# Editing a minibinder against a helix-turn-helix regulator

A histidine sits on a loop of our target, a helix-turn-helix transcriptional regulator from Amycolatopsis. The site around it also includes an arginine-bearing helix and a proline-rich loop. Every structure and binding outcome we will see is a computational estimate, and none has been measured.

Here is the target: MPGEPDIATVAQAIGEPARAAMLLQLMDGGEHTARALAAVAGIAPSTASSHLRRLGEADLIEVTDAGRQRLHRLAGPAVAQLVEALAALAPPRLPDRFQPDPPAGPLLRARVCYGHLAGQLGVDLAVVLREDGVVGDLAPGETSVVRTFDHPVLAALGIGELPGAGPAVRACLDWSHGTVHLAGALGTALLTALLGAGWLRRRPRGRALRITETGRRRLGELGVG

And here is our starting binder, 63 residues long: MSLEEMLRENGERAVRLQWRKYKKAYLRKYGDSEEVRVRLRKDFLRYMGIDEDDEDEVFRFLR

A model of the two together, with the target as the first chain:
């Protein structure tokens, strides 16, 4: 197709099971060594290094030297949006008779979507803030401003303003719920504040988040969840 | 986890959406027979992390 972008090259880079697993781990927004990503993908470290080189060549990840280690992260929010869209289209992983997967529940409850909160908690926050007039009605991909910072959730999390880069609010399609969670500067501020307040905690592996006992109590008091 | 806990923690929408997607993919892969549908119910509970003792309650909810 003359003049059209070469989407086949990107799709081929993603279409290998180990590389897909690595990209899904990197949706936690963090930086990881080749050894850590190898463990996630269930492959040898040398094989992981080869796959990571291929992802880098496709501009899907970035690599940073951190002293003795090389750290890998998603190249940016466009890659994160691509992975989330693929997840929305993808079938669930089915049992291969003798290879049971861990349950999906923790991902459904709360997870990192690159730089913002997804899952039931993310959807609940989007609903509360929309119903209370903080953000507008948004279809997936739409952006808007924050209409007011005068809201108990924002106050409890210390959010009174947003950094000026990018859209204040963007609606992100949530693959687990078929509706939207909040991205953009507000989405990032919410996730950062929830982690900083100790209401959420990262897990050692994957992008599911644990809602702490403090988080459950405080969010419950705020009518979230 | 019980169905009640699953709904409280993950929402009714997510459970229904996951069932719809799981059932479609499962029947496409294994065919649609009574034997497959019996396995499908148990495998879905395992996939979601819902107690197998709640099977009848779950599938009444999902009707």
């Amino acid at each position: 197709m003359p003049g059209e972008p070469d989407i086949a090259t990107v799709a081929q880079a993603i279409g290998e099971p180990a590389r897909a697993a690595m990209l899904l781990q990197l949706m936690d927004g963090g930086e990881h060594t080749a050894r850590a990503l190898a463990a996630v993908a269930g492959i040898a470290p040398s094989t992981a290094s080869s796959h990571l080189r291929r992802l880098g060549e496709a501009d899907l990840i970035e690599v940073t030297d951190a002293g003795r280690q090389r750290l890998h992260r998603l190249a940016g929010p466009a890659v994160a949006q691509l992975v989330e869209a693929l997840a929305a289209l993808a079938p669930p992983r089915l049992p291969d008779r003798f290879q049971p997967d861990p349950p999906a529940g923790p991902l459904l409850r709360a997870r990192v979507c690159y730089g913002h909160l997804a899952g039931q908690l993310g959807v609940d926050l989007a609903v509360v803030l929309r119903e209370d007039g903080v953000v507008g009605d948004l279809a997936p991909g739409e952006t808007s401003v924050v209409r007011t910072f005068d809201h108990p959730v924002l106050a409890a999390l210390g959010i009174g303003e947003l950094p000026g880069a990018g859209p204040a609010v963007r609606a992100c399609l949530d693959w687990s719920h078929g509706t939207v969670h909040l991205a953009g500067a507000l989405g990032t501020a919410l996730l950062t504040a929830l982690l900083g307040a100790g209401w959420l905690r990262r897990r050692p592996r994957g992008r599911a988040l644990r809602i702490t006992e403090t988080g459950r109590r405080r969010l419950g008091e705020l009518g979230v969840g | 986890m019980s169905l009640e806990e699953m709904l409280r923690e993950n929402g009714e929408r997510a459970v229904r959406l996951q069932w719809r997607k799981y059932k479609k993919a499962y029947l496409r892969k294994y065919g649609d027979s009574e034997e497959v549908r019996v396995r499908l119910r148990k495998d879905f509970l395992r996939y979601m992390g819902i107690d197998e003792d709640d099977e009848d309650e779950v599938f009444r909810f999902l009707r």

The binder's first helix meets target R109, its second runs from target H177 to the loop at P92, L94 and P95, and its third reaches P95, A104 and L108. Each variant is made from, and compared with, the best design so far. Edited residues always belong to the binder.

## N10→Y + R13→A + L17→A

N10, in helix 1, touches target L108 and R109 and hydrogen-bonds to R109's backbone. In helix 2, R13 grazes target H177, G178 and T179, while L17 rests against H177.

The variant scores about level in silico, so we keep the starting design. Y10 trades that hydrogen bond for contact with target G105, neither alanine holds a contact, and binder R46 approaches the like-charged target R97. Gains and losses may cancel.

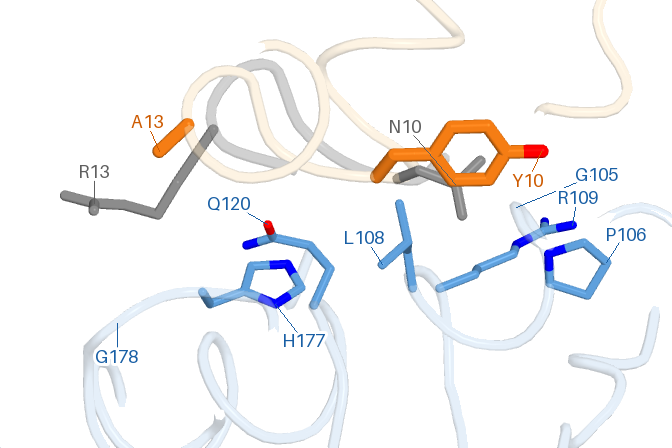
N10→Y and R13→A near target L108, R109 and H177, with old side chains gray, new ones orange and target residues blue. These views use one predicted model apiece and draw its polar contacts as dashes; only those that persist from model to model count as bonds in the text.

## E9→Y + A14→H + A25→I

E9, in helix 1, forms a salt bridge with target R109. Along helix 2, A14 touches target H177 and A25 touches L94.

The result is a predicted loss, and we set it aside. The model cannot place this binder reliably, so we can only suspect the missing negative charge or the added bulk.

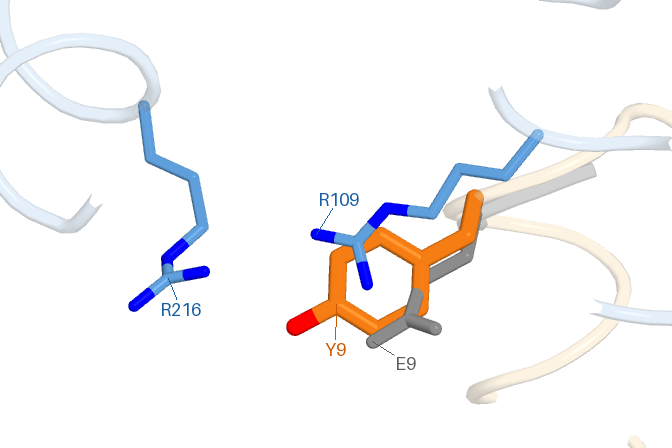
E9→Y beside target R109 and R216, with the variant laid onto the earlier design's pose.

## M6→E + N10→M + Y22→F

M6, in helix 1, has no lasting target contact. N10 lies against target L108 and R109, and Y22, in helix 2, against P92 and L94.

This variant far outperforms the start in silico and becomes the best design so far. E6 makes a salt bridge with target R109, M10 adds G105, and F22 adds P95. Binder M48 also leaves L108 and gains a backbone hydrogen bond with G105. Charge pairing and better nonpolar packing are both plausible reasons, but we cannot divide the credit.

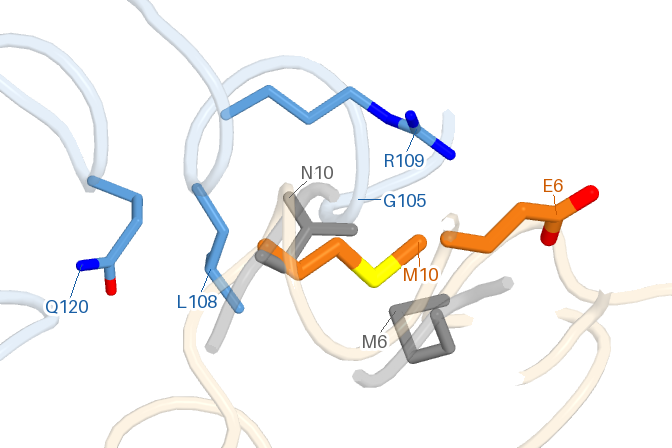
N10→M and M6→E with target G105, L108, R109 and Q120.

## M48→L

M48, in helix 3, holds target G105 through that backbone-to-backbone hydrogen bond.

Leucine brings a predicted gain, and we carry it forward. The bond is unchanged, so local contacts do not explain the result. Farther away, binder R13 now hydrogen-bonds to the backbones of target H177 and G178, and binder L17 touches H177, while A14 leaves L108. Perhaps the branched side chain seats the helices differently.

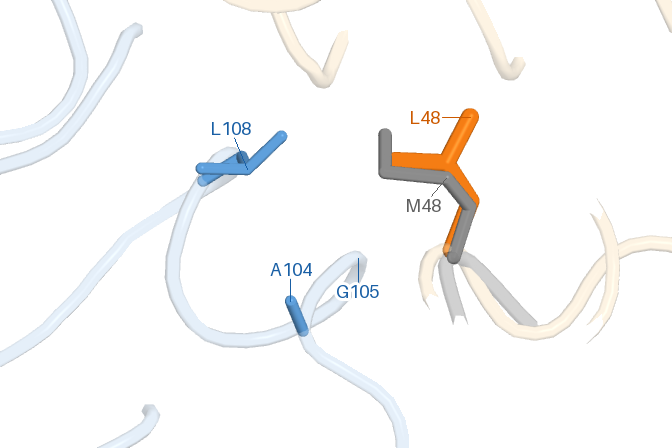
M48→L beside target A104, G105 and L108.

## K21→E + D43→Y + Y47→S

K21, in helix 2, touches target P92 and hydrogen-bonds to the backbones of A88 and A90. In helix 3, D43 touches target P95, and Y47 lies against P92 and A104.

By the model, this variant is far less likely to bind, and we drop it. Y43 still meets P95, but E21 loses the hydrogen bonds, and S47 keeps only a backbone bond to A104. Glutamate cannot donate to carbonyl oxygens as lysine does, and serine cannot replace a ring's surface; either could be costly.

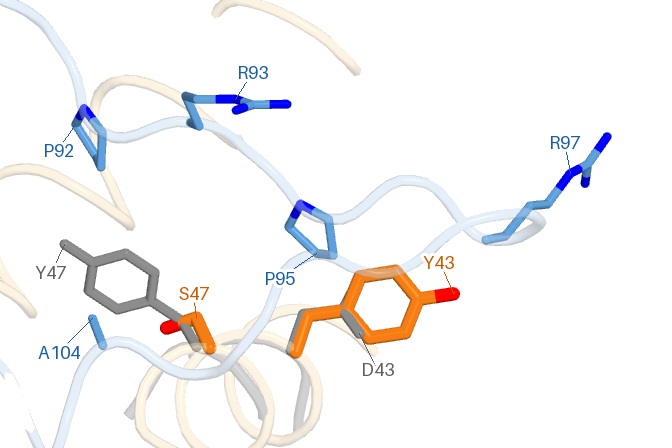
Y47→S and D43→Y near target P92, P95, R97 and A104.

## E6→A + M10→L + F22→Y

E6 pairs with target R109, M10 touches G105, L108 and R109, and F22 covers P92, L94 and P95.

The variant scores below the best design so far in silico and is not kept. L10 retains methionine's partners, but the salt bridge from position 6 disappears, Y22 misses P95, and binder L48 loses its bond to G105. This undoes several features of the earlier predicted gain, which suggests that some of them matter.

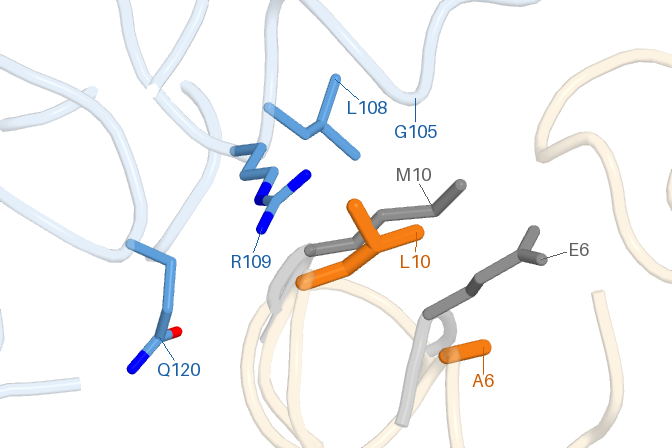
M10→L and E6→A with target G105, L108, R109 and Q120.

## A14→G + V15→L + R39→Q

A14 touches target H177. Neither V15, beside it, nor R39, in helix 3, has a steady partner on the target.

These edits are predicted to stabilize the complex, and all three go forward. G14 brushes target L108, S176 and H177, L15 brushes L108, and Q39 brushes R97, while binder R13 settles against T179. Glycine may let the helix approach more closely, and glutamine may ease repulsion near R97, though such light contacts leave the cause open.

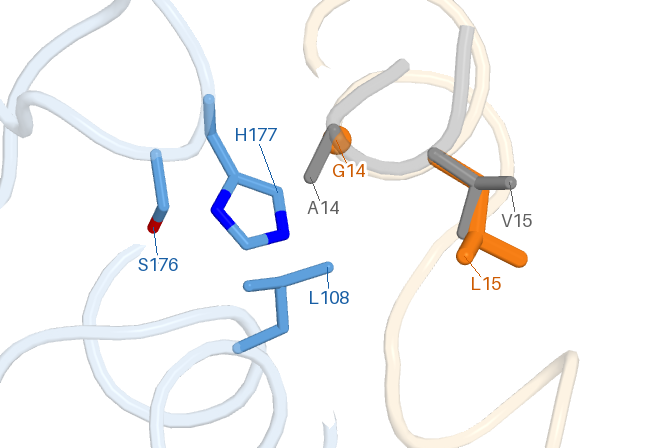
A14→G and V15→L near target L108, S176 and H177.

## Q39→N

Q39 makes only glancing contact with target R97.

Predicted binding is essentially unchanged, and we stay with glutamine. The shorter asparagine has no steady contact, so that touch probably contributes little.

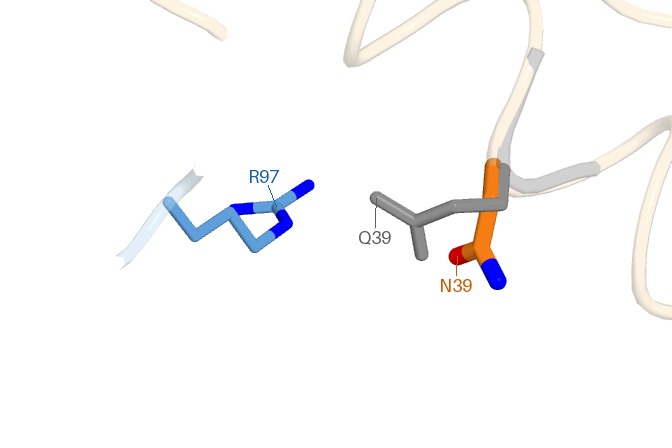
Q39→N beside target R97.

## G14→Y

G14, with no side chain, lightly meets target L108, S176 and H177.

Tyrosine produces a large predicted loss, so glycine stays. Y14 does lie against H177, but binder R13 loses its hydrogen bonds to H177 and G178 and its contact with T179. The ring seems to wedge the helix away from this loop.

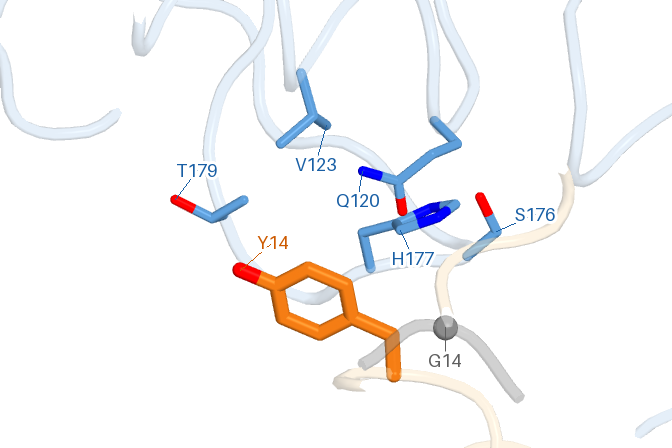
G14→Y among target Q120, S176, H177 and T179.

## L15→Y + Y26→S + L48→D

L15 grazes target L108, Y26 in helix 2 rests on L94, and L48 bonds to G105 through its backbone.

The variant underperforms badly in silico and is discarded. No dependable binding geometry emerges. Losing the ring over L94, crowding L108 or putting a charge in a nonpolar spot could each be responsible.

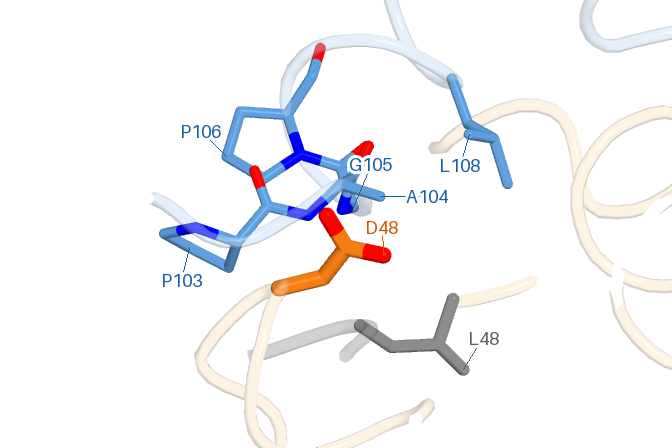
L48→D near target A104, G105 and L108, with the variant laid onto the earlier design's pose.

## E6→L + G14→F + D43→E

E6 bridges to target R109, G14 sits close to S176 and H177, and D43 touches P95.

Here we get a large predicted loss and keep none of the edits. The model finds no convincing placement. A ring at position 14 is a natural suspect after the tyrosine, but the acid at position 6 is gone too.

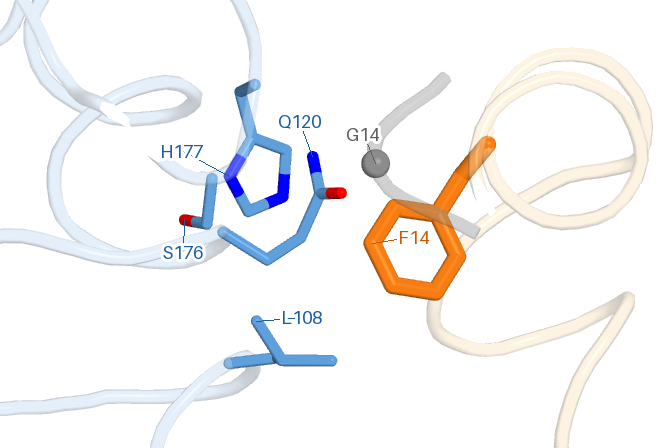
G14→F with target L108, Q120, S176 and H177.

## E9→K + G14→E + D43→E

E9 now forms salt bridges with both target R109 and R216. G14 still faces the H177 loop, and D43 faces P95.

This combination is predicted to destabilize the complex severely, so we leave it behind. Its position on the target is uncertain. Lysine would plausibly repel the arginines, and glutamate may crowd position 14.

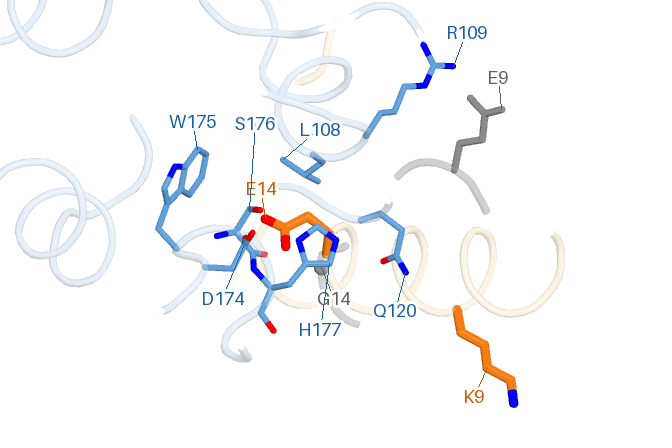
E9→K and G14→E near target R109, S176 and H177, with the variant laid onto the earlier design's pose.

## E9→D + M10→E + F22→M

E9 pairs with target R109 and R216, M10 lies across G105, L108 and R109, and F22 spans P92, L94 and P95.

The model rates this variant far less likely to bind, and it is not adopted. D9 reaches only R216. E10 gains a salt bridge to R109 but gives up L108, and binder E6 loses its own bridge. M22 retains just P92. The new charge pair apparently cannot repay the lost pairings and nonpolar contact.

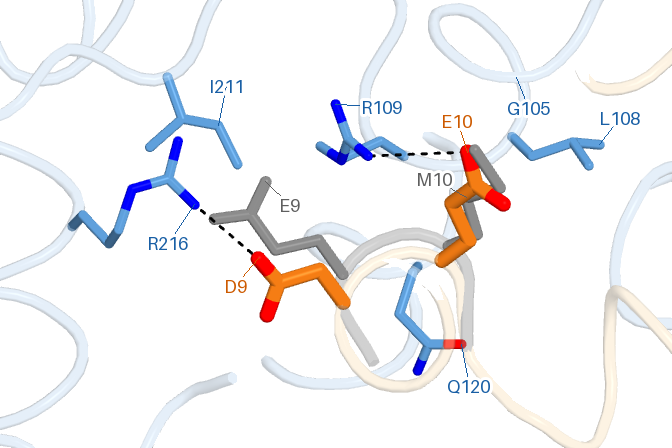
M10→E and E9→D near target L108, R109 and R216.

## G14→F

G14 skims target L108, S176 and H177, and this time phenylalanine comes alone.

It scores far below glycine in silico, and we keep G14. The model offers no trustworthy arrangement. This edit alone suffices for a large predicted loss, and since phenylalanine lacks tyrosine's hydroxyl, bulk is the likely problem for both.

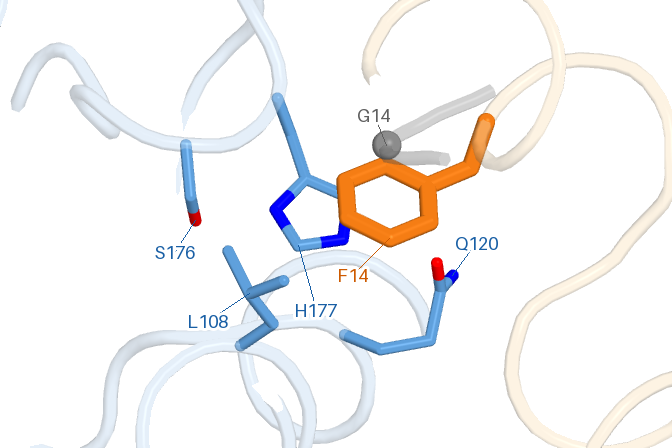
G14→F on its own, with target L108, Q120, S176 and H177.

## R13→Q

R13 hydrogen-bonds to the backbones of target H177 and G178 and leans on T179.

The prediction is about even, and arginine stays. Q13 keeps only the bond to H177, which suggests that the positive charge and longer reach are dispensable.

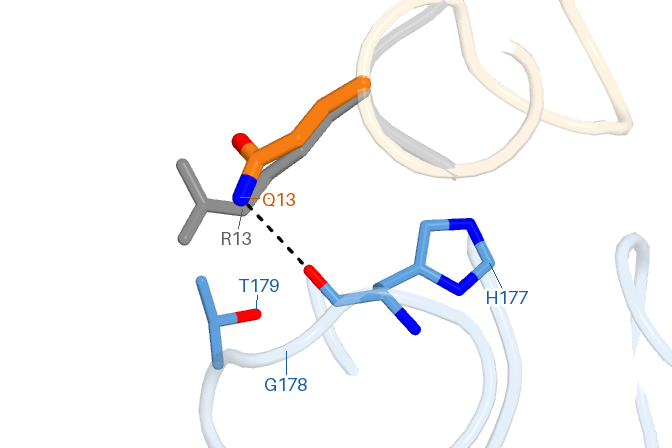
R13→Q beside target H177, G178 and T179.

## What this target wants

The best design overall carries M6→E + N10→M + A14→G + V15→L + Y22→F + R39→Q + M48→L. It far outperforms the start in silico, and its interface is modelled with confidence.

Here is its sequence: MSLEEELREMGERGLRLQWRKFKKAYLRKYGDSEEVRVQLRKDFLRYLGIDEDDEDEVFRFLR

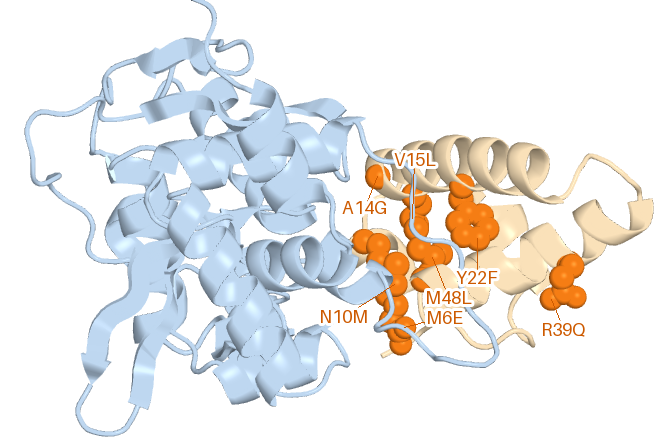
The final complex, with the target pale blue, the binder pale orange and side chains that differ from the start as orange spheres.

The predictions favor glutamates at binder positions 6 and 9, facing target R109 and, for E9, R216. They favor methionine at 10 across L108, and aromatic rings at 22, 26 and 47 along the P92–P95 loop, with K21 donating hydrogen bonds to the backbone just before it. These preferences come from grouped edits, so each remains tentative.

Single edits give firmer evidence. The model prefers leucine to methionine at 48, accepts arginine or glutamine at 13 against H177's backbone, and accepts either amide at 39. Most clearly, it favors a tiny residue at 14, where aromatic rings bring large predicted losses. By these predictions, we should avoid crowding the H177 loop, removing the acids that face the arginines, or swapping nonpolar contacts for charged or small polar side chains.